# An antibody against a bacterial multi-ubiquitin protein, one change at a time

The surface our antibody covers is mostly loop, with a few strand residues alongside. It offers a histidine-rich loop, two arginines, a proline and a lysine, with acidic groups scattered among them. It belongs to a bacterial multi-ubiquitin domain-containing protein, and our sequence may be just one domain of it.

Here is the target: MAKDIITYFVDGEEQTTEEHKLTVAQILENAGFTPATDYILTRQNGHHDFTDYNQEVPLRNGEKFTTRFIGVTPTSWVK

And here is the starting antibody Fv: VH: QVQLQQPGAELVKPGASVKLSCKASGYITRGSVIHWVKQRPGHGLEWIGEINLFFGITNYNEKIQKKATLTADKSSSTAFMQLSSLTSEDSAVYYCARDLSTYYLDVWGAGTTVTVSS VL: DILLTQSPAILSVSPGERVSFSCRASQSVSIFLHWYQQRTNGSPRLLIKYTDELASGIPSRFSGSGSGTDFTLSINSVESEDIANYYCQQSYDLLWTFGSGTKLEIK

Backbone model:
């Protein structure tokens, strides 16, 4: 059975899925942000920060997300 | 167990303004959104808009005449809706309802009945 | 905006009967169609989210089905406490809209 392909964006980068909902962790990790717990996912519509990584997030076609790093960055690679 | 507390009634004169409150019991999160919904007798439910309680970011129904201004006080977990330039068409029950960024309304307040009367 | 048309306006059934409520959208809302119950003098209560998922605390006699533009709420054995108005609501568009409602009456 063919399902609609849903396109969404994380930090401007196109993502696709056949699922109508993904967890916060799945959205982050599918976009390459690992471990997910080092990041905050924000949905741009209404500026909704997600704090529960197991929460299912609805995906409307064209949904836009941004990320913010909250982990520990090794300083040896900065400049 | 989350509840949204709204005052029961407001009686106001035409042309005046009223500020309605919606106090969320319990902890708010960064994804806690309060929506406002109007219900007139003999009319259905009409979405007015939403506000993120933590960040204060709003979205309004662009297809209706703007009557409402939404604000929030995150320290008291309270959303506010100010209705301005009231007419008899603004007499209605106004509900607040919670959206945990899931795009559905899981908890509703009991509603505030606004009566605009000379 | 996305118009939600509910039919019929009034359903009148006997206790124990199966009843179905129709909601049709003017354009696809994907799965983002939700159902609310509002008893007389009460506030709305979430029954069904995302087309077919029961909300917390809702009896299993309630179910939802459909997709895209054609959605159904069903009660498989109506009880007297189910006397209420029932509303569908879409959240697919930025502008959220509600259906006009269907009133359930029990004979």

Every structure we discuss is a computed model, and every binding outcome is a prediction drawn from those models, not a measurement. H: and L: mark the antibody's heavy and light chains, and target residues have no prefix. Numbering runs sequentially along each chain.

At the start, the heavy chain covers the target loop from Asn45 to Phe50, the light chain covers His20 and Lys21, and the two meet around Pro58 and Arg60. We compare each mutant with the parent, meaning the best design so far.

## H:T102D

H:Thr102, in CDR-H3, only grazes Gln55 and Pro58. With aspartate in its place, the mutant is predicted to bind worse. The aspartate hardly reaches Arg43, while other heavy-chain residues lose packing against Gly46, His48 and Asp49. The new charge may unsettle the heavy chain without gaining a real partner.

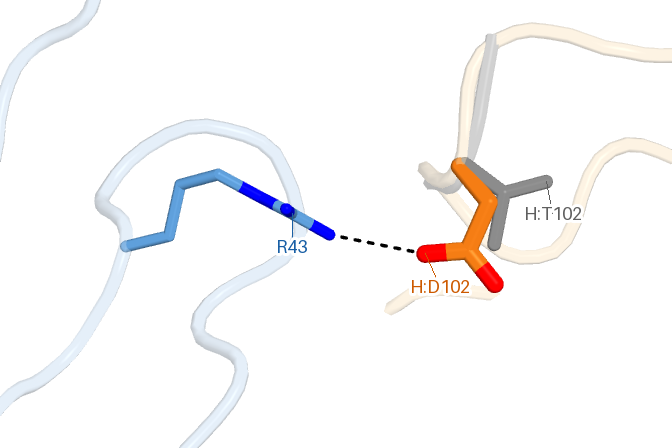
H:T102D near Arg43, with the old binder laid onto the new pose, the old side chain gray, the new one orange and the target's residues blue. Here and below, any dashes link polar atoms that lie close in one sampled model; the discussion ignores those that don't recur across predictions.

## L:Y50F

In CDR-L2, L:Tyr50 rests against Lys21 and Pro58, and phenylalanine removes just its hydroxyl. The change is computed to be unfavorable. The model cannot place this mutant reliably, so we have no contacts to explain why.

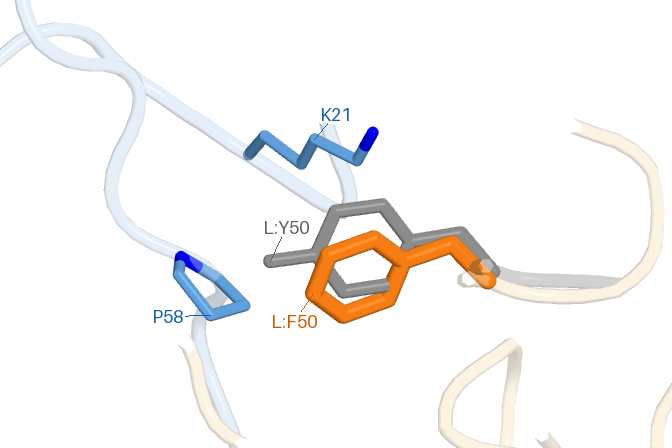
L:Y50F with Lys21 and Pro58.

## H:F55H

H:Phe55, in CDR-H2, lies against His47 and Asp49. Make it histidine, and the modelled interaction gets stronger. The new ring still meets His47 and now hydrogen-bonds to Asp49. A polar ring probably suits a carboxylate neighbor better than a greasy one does. This mutant becomes the parent.

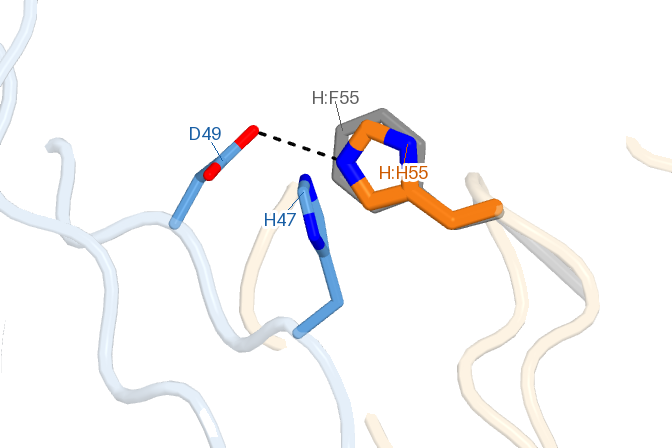
H:F55H with His47 and Asp49.

## L:Y50Q

Back at L:Tyr50, glutamine replaces the ring that covers Lys21 and Pro58. By the model, this mutant is less likely to bind. Glutamine hydrogen-bonds to Lys21 but gives up the packing on both residues. Since phenylalanine also falls short, the site may need the ring and hydroxyl together.

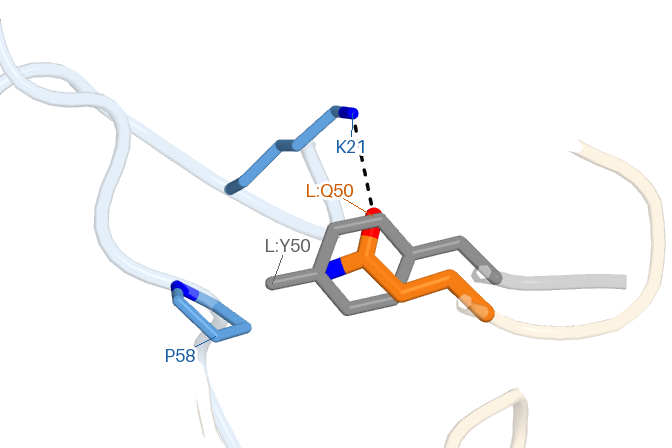
L:Y50Q beside Lys21 and Pro58.

## H:N52H

H:Asn52, in CDR-H2, hydrogen-bonds to the backbone of Gly46 and His47. Histidine here is predicted to diminish binding sharply. No trustworthy pose emerges, so we can only suspect that the ring fits poorly so close to the target's main chain.

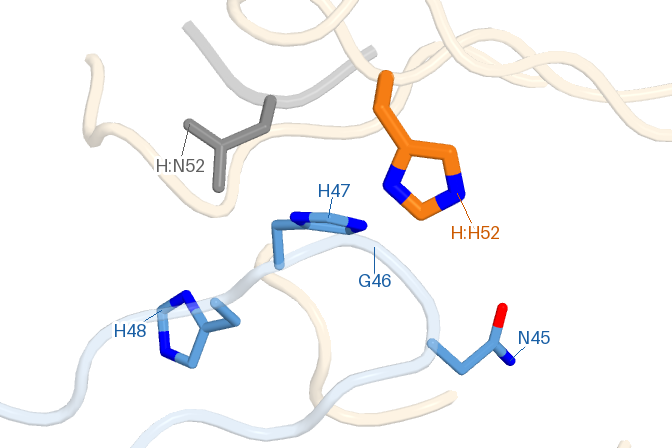
H:N52H with the loop from Asn45 to His48.

## H:I57R

Nearby in CDR-H2, H:Ile57 leans on Gly46 and His47, and it now becomes arginine. The modelled interaction gets weaker. Arginine keeps the His47 contact but leaves Gly46, and H:Asn59 loses its hydrogen bond to Asn45. The long, charged side chain may disturb how its neighbors meet the loop.

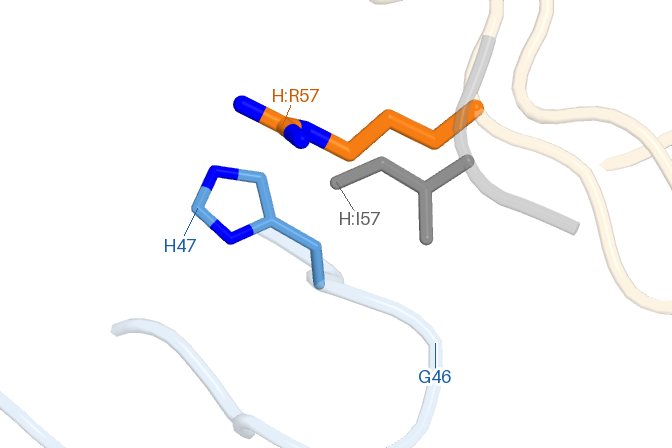
H:I57R with Gly46 and His47.

## L:Y92D

L:Tyr92, in CDR-L3, packs against Arg60. Changing it to aspartate is predicted to boost binding, and we carry that forward. Yet the aspartate only brushes Arg60 and forms no salt bridge. Longer-range attraction to the arginine is plausible, but the contacts do not explain the gain.

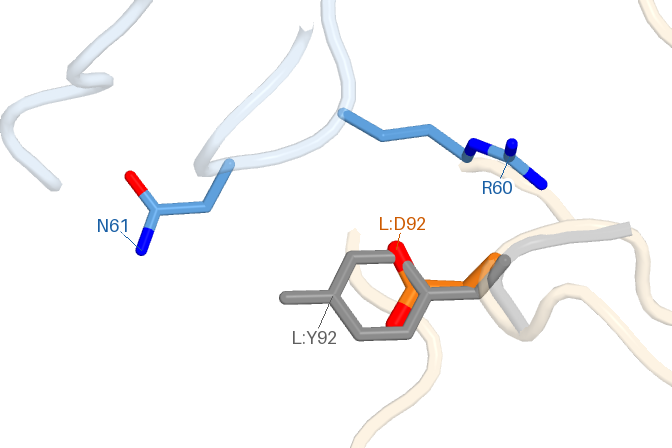
L:Y92D with Arg60 and Asn61.

## H:Y103D

H:Tyr103, in CDR-H3, hydrogen-bonds to Arg43, Arg60 and Glu63, and sits against all three and Pro58. The aspartate mutant is predicted to bind worse.

It does form salt bridges with both arginines and keeps Pro58, and CDR-L3 gains some contact. However, H:Asn52 loses its bond to Gly46, H:Ser101 loses its bond to Arg43, and L:Tyr50 comes off Pro58. Perhaps fitting a short, charged group here, near acidic Glu63, costs more than the salt bridges repay.

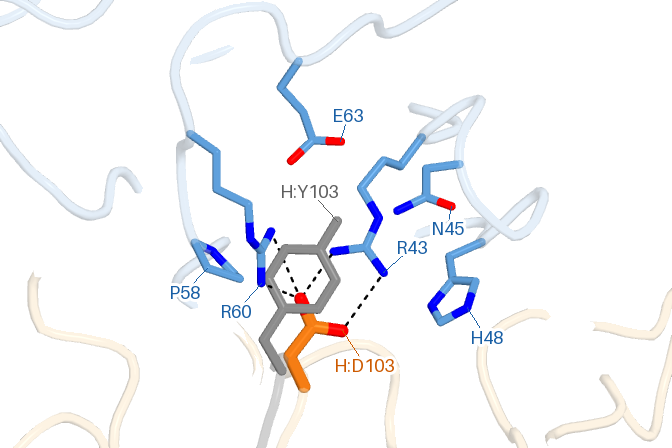
H:Y103D among Arg43, Pro58, Arg60 and Glu63.

## H:N52I

Now isoleucine replaces H:Asn52, the partner of the Gly46 and His47 backbone. The change is computed to be strongly unfavorable. Isoleucine touches Gly46, but its side chain cannot hydrogen-bond. The losses spread: H:His55 lets go of Asp49, H:Ile57 of Gly46, and H:Asn59 of Asn45. The asparagine seems to hold this whole CDR in register.

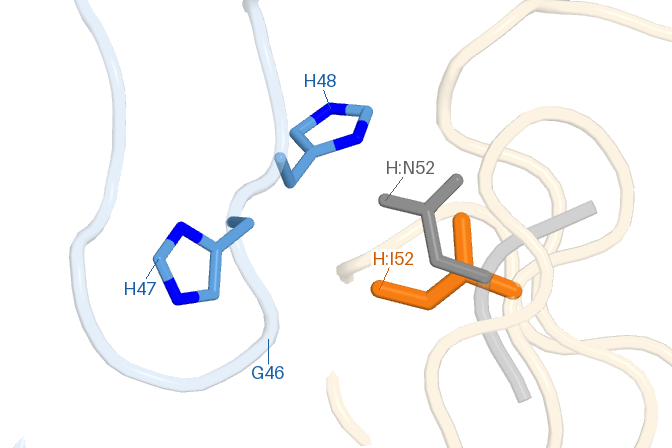
H:N52I with Gly46, His47 and His48.

## H:S101N

H:Ser101, in CDR-H3, hydrogen-bonds to His48, nestles against His48 and Phe50, and bonds to Arg43 through its own backbone. With asparagine there, the model finds the antibody less likely to bind.

Asparagine keeps the packing and adds bonds to Arg43 and the His48 backbone. But H:Asn52 trades its backbone bonds for contact with His48, and H:His55 loses its bond to Asp49. The extra bulk probably shifts the target loop against CDR-H2.

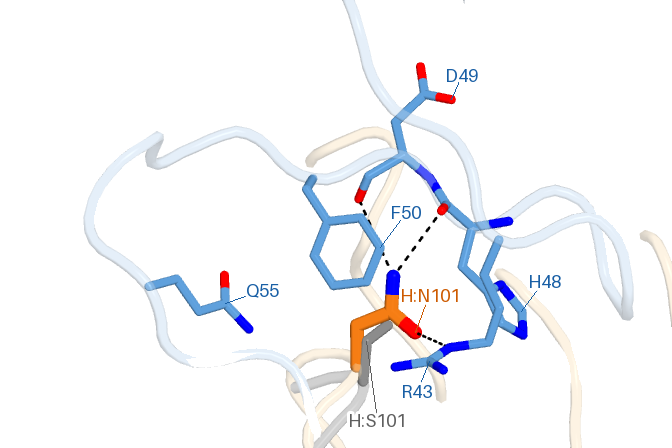
H:S101N with Arg43, His48, Asp49 and Phe50.

## L:L94Y

L:Leu94, in CDR-L3, makes only glancing contact with Asn45 and Arg60. Tyrosine leaves predicted binding about the same, so the parent stays. The ring merely skims Arg60, which suggests that neither side chain contributes much.

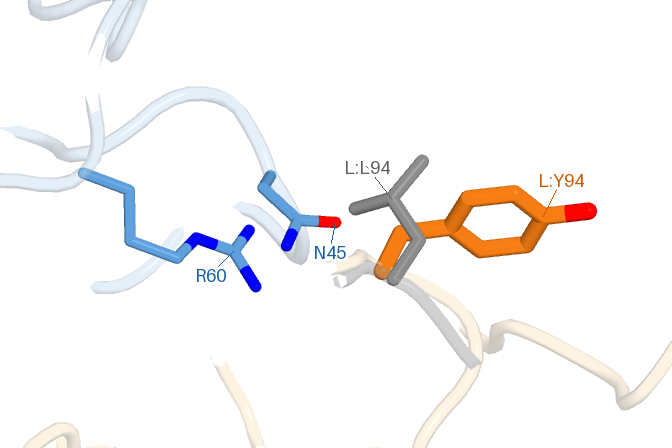
L:L94Y with Asn45 and Arg60.

## H:I57Y

We return to H:Ile57, lying on Gly46 and His47, and make it tyrosine. The change is computed to be roughly neutral, and we keep isoleucine. Like arginine, tyrosine packs only against His47. So arginine's penalty more likely comes from its charge or the lost Asn45 bond than from leaving Gly46.

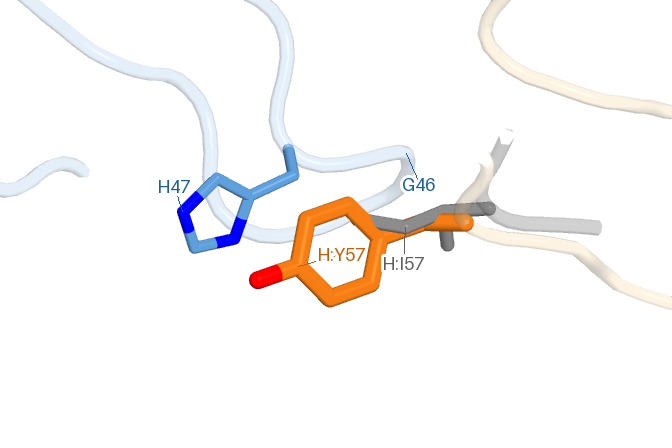
H:I57Y beside Gly46 and His47.

## H:S101R

Arginine now takes the place of H:Ser101, which contacts Arg43, His48 and Phe50. This mutant is predicted to bind far worse. Its pose is too uncertain to read, though crowding and repulsion from Arg43 are reasonable guesses.

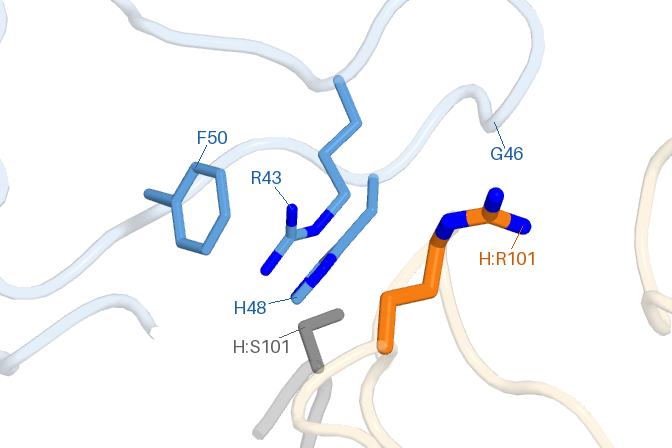
H:S101R with Arg43, Gly46, His48 and Phe50.

## H:S101G

At the same position, glycine removes the serine side chain that lies by His48 and Phe50. By the model, the mutant is more likely to bind, and it becomes the parent.

The backbone bond to Arg43 survives. His48 loses its packing with H:Val33 but gains hydrogen bonds to the backbones of H:Gly31 and H:Leu100, while H:Tyr103 reaches Asn45. Glycine apparently makes room for His48 to settle against the antibody's main chain, which fits the poor showing of both larger residues.

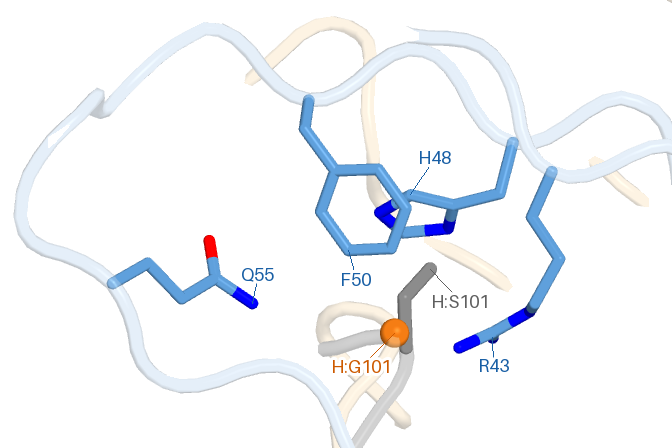
H:S101G with Arg43, His48, Phe50 and Gln55.

## H:N52R

In this parent, H:Asn52 still bonds to the backbone of Gly46 and His47. Swap in arginine, and the modelled interaction gets much weaker. Arginine touches Gly46 and bonds to its backbone but misses His47, and both H:Asn59 and H:Tyr103 lose their bonds to Asn45. It is probably too long for this spot.

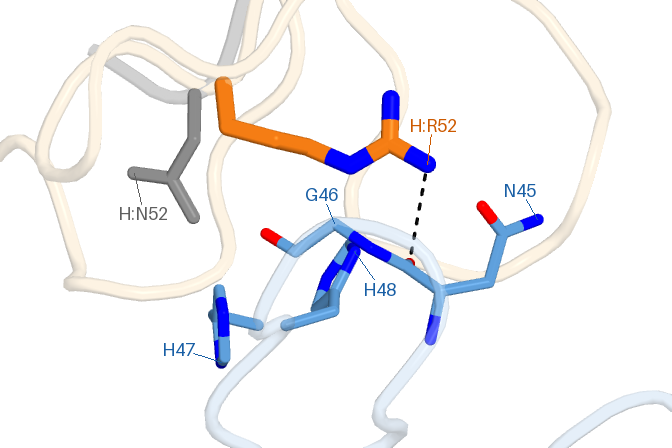
H:N52R beside the loop from Asn45 to His48.

## H:Y103Q

H:Tyr103 now hydrogen-bonds to Arg43, Asn45, Arg60 and Glu63, and still covers Pro58. The glutamine mutant is predicted to bind about as well, so tyrosine stays.

Glutamine lies against Arg43, Pro58 and Arg60 without those hydrogen bonds, and CDR-L3 loses its backbone bonds to Arg60. New contacts may compensate: H:Val33 with His48, H:His55 with His47, and H:Thr102 with Gln55. Set beside aspartate, this suggests that uncharged packing matters more here than any one hydrogen bond.

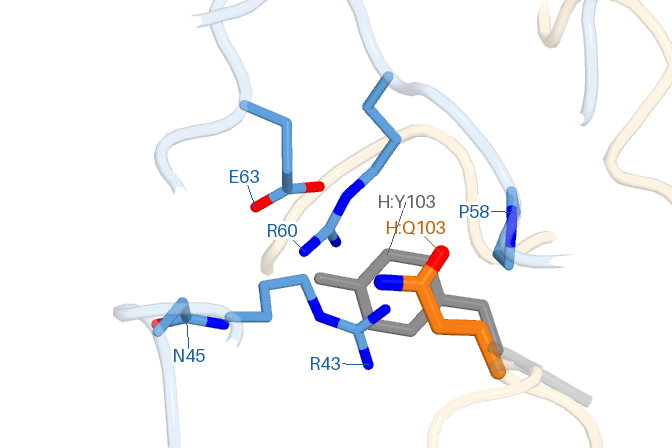
H:Y103Q among Arg43, Asn45, Pro58, Arg60 and Glu63.

## H:F55H, L:Y92D and H:S101G together

The best design carries these three changes. It is predicted to bind far better than the start, and its interface is modelled with confidence.

Here is its sequence: VH: QVQLQQPGAELVKPGASVKLSCKASGYITRGSVIHWVKQRPGHGLEWIGEINLFHGITNYNEKIQKKATLTADKSSSTAFMQLSSLTSEDSAVYYCARDLGTYYLDVWGAGTTVTVSS VL: DILLTQSPAILSVSPGERVSFSCRASQSVSIFLHWYQQRTNGSPRLLIKYTDELASGIPSRFSGSGSGTDFTLSINSVESEDIANYYCQQSDDLLWTFGSGTKLEIK

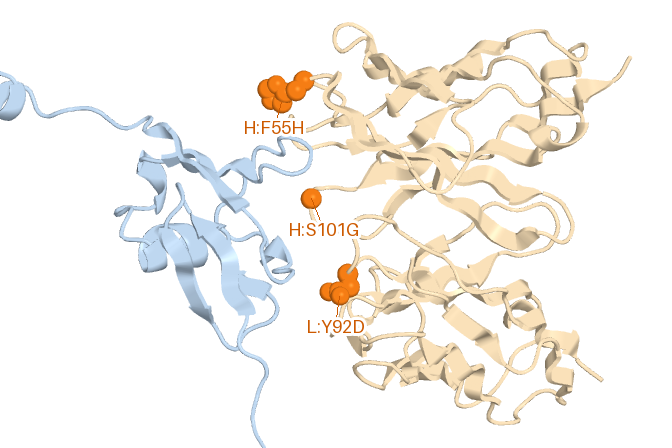
The whole final complex, with the target pale blue, the binder pale orange and the side chains that differ from the start as orange spheres.

## What this target wants

Along the histidine-rich loop, the predictions favor a close, polar fit. That means asparagine at H:52 for the Gly46 and His47 backbone, histidine at H:55 for His47 and Asp49, and glycine at H:101 to leave room around His48. H:Asn59 supports them by bonding to Asn45, and H:57 accepts isoleucine or tyrosine.

Around Arg43, Pro58 and Arg60, they favor an uncharged side chain that can pack at H:103, either tyrosine or glutamine, with aspartate nearby at L:92. In the final model, L:Phe32 and the CDR-L3 backbone also hold Arg60, and L:Glu53 pairs with Lys21. Tyrosine is preferred at L:50, over Lys21 and Pro58.

The predictions argue against replacing H:Asn52, enlarging H:101, trimming L:Tyr50, or putting arginine at H:57 or aspartate at H:102 or H:103. On this surface, even a new salt bridge has to be weighed against the contacts its neighbors lose.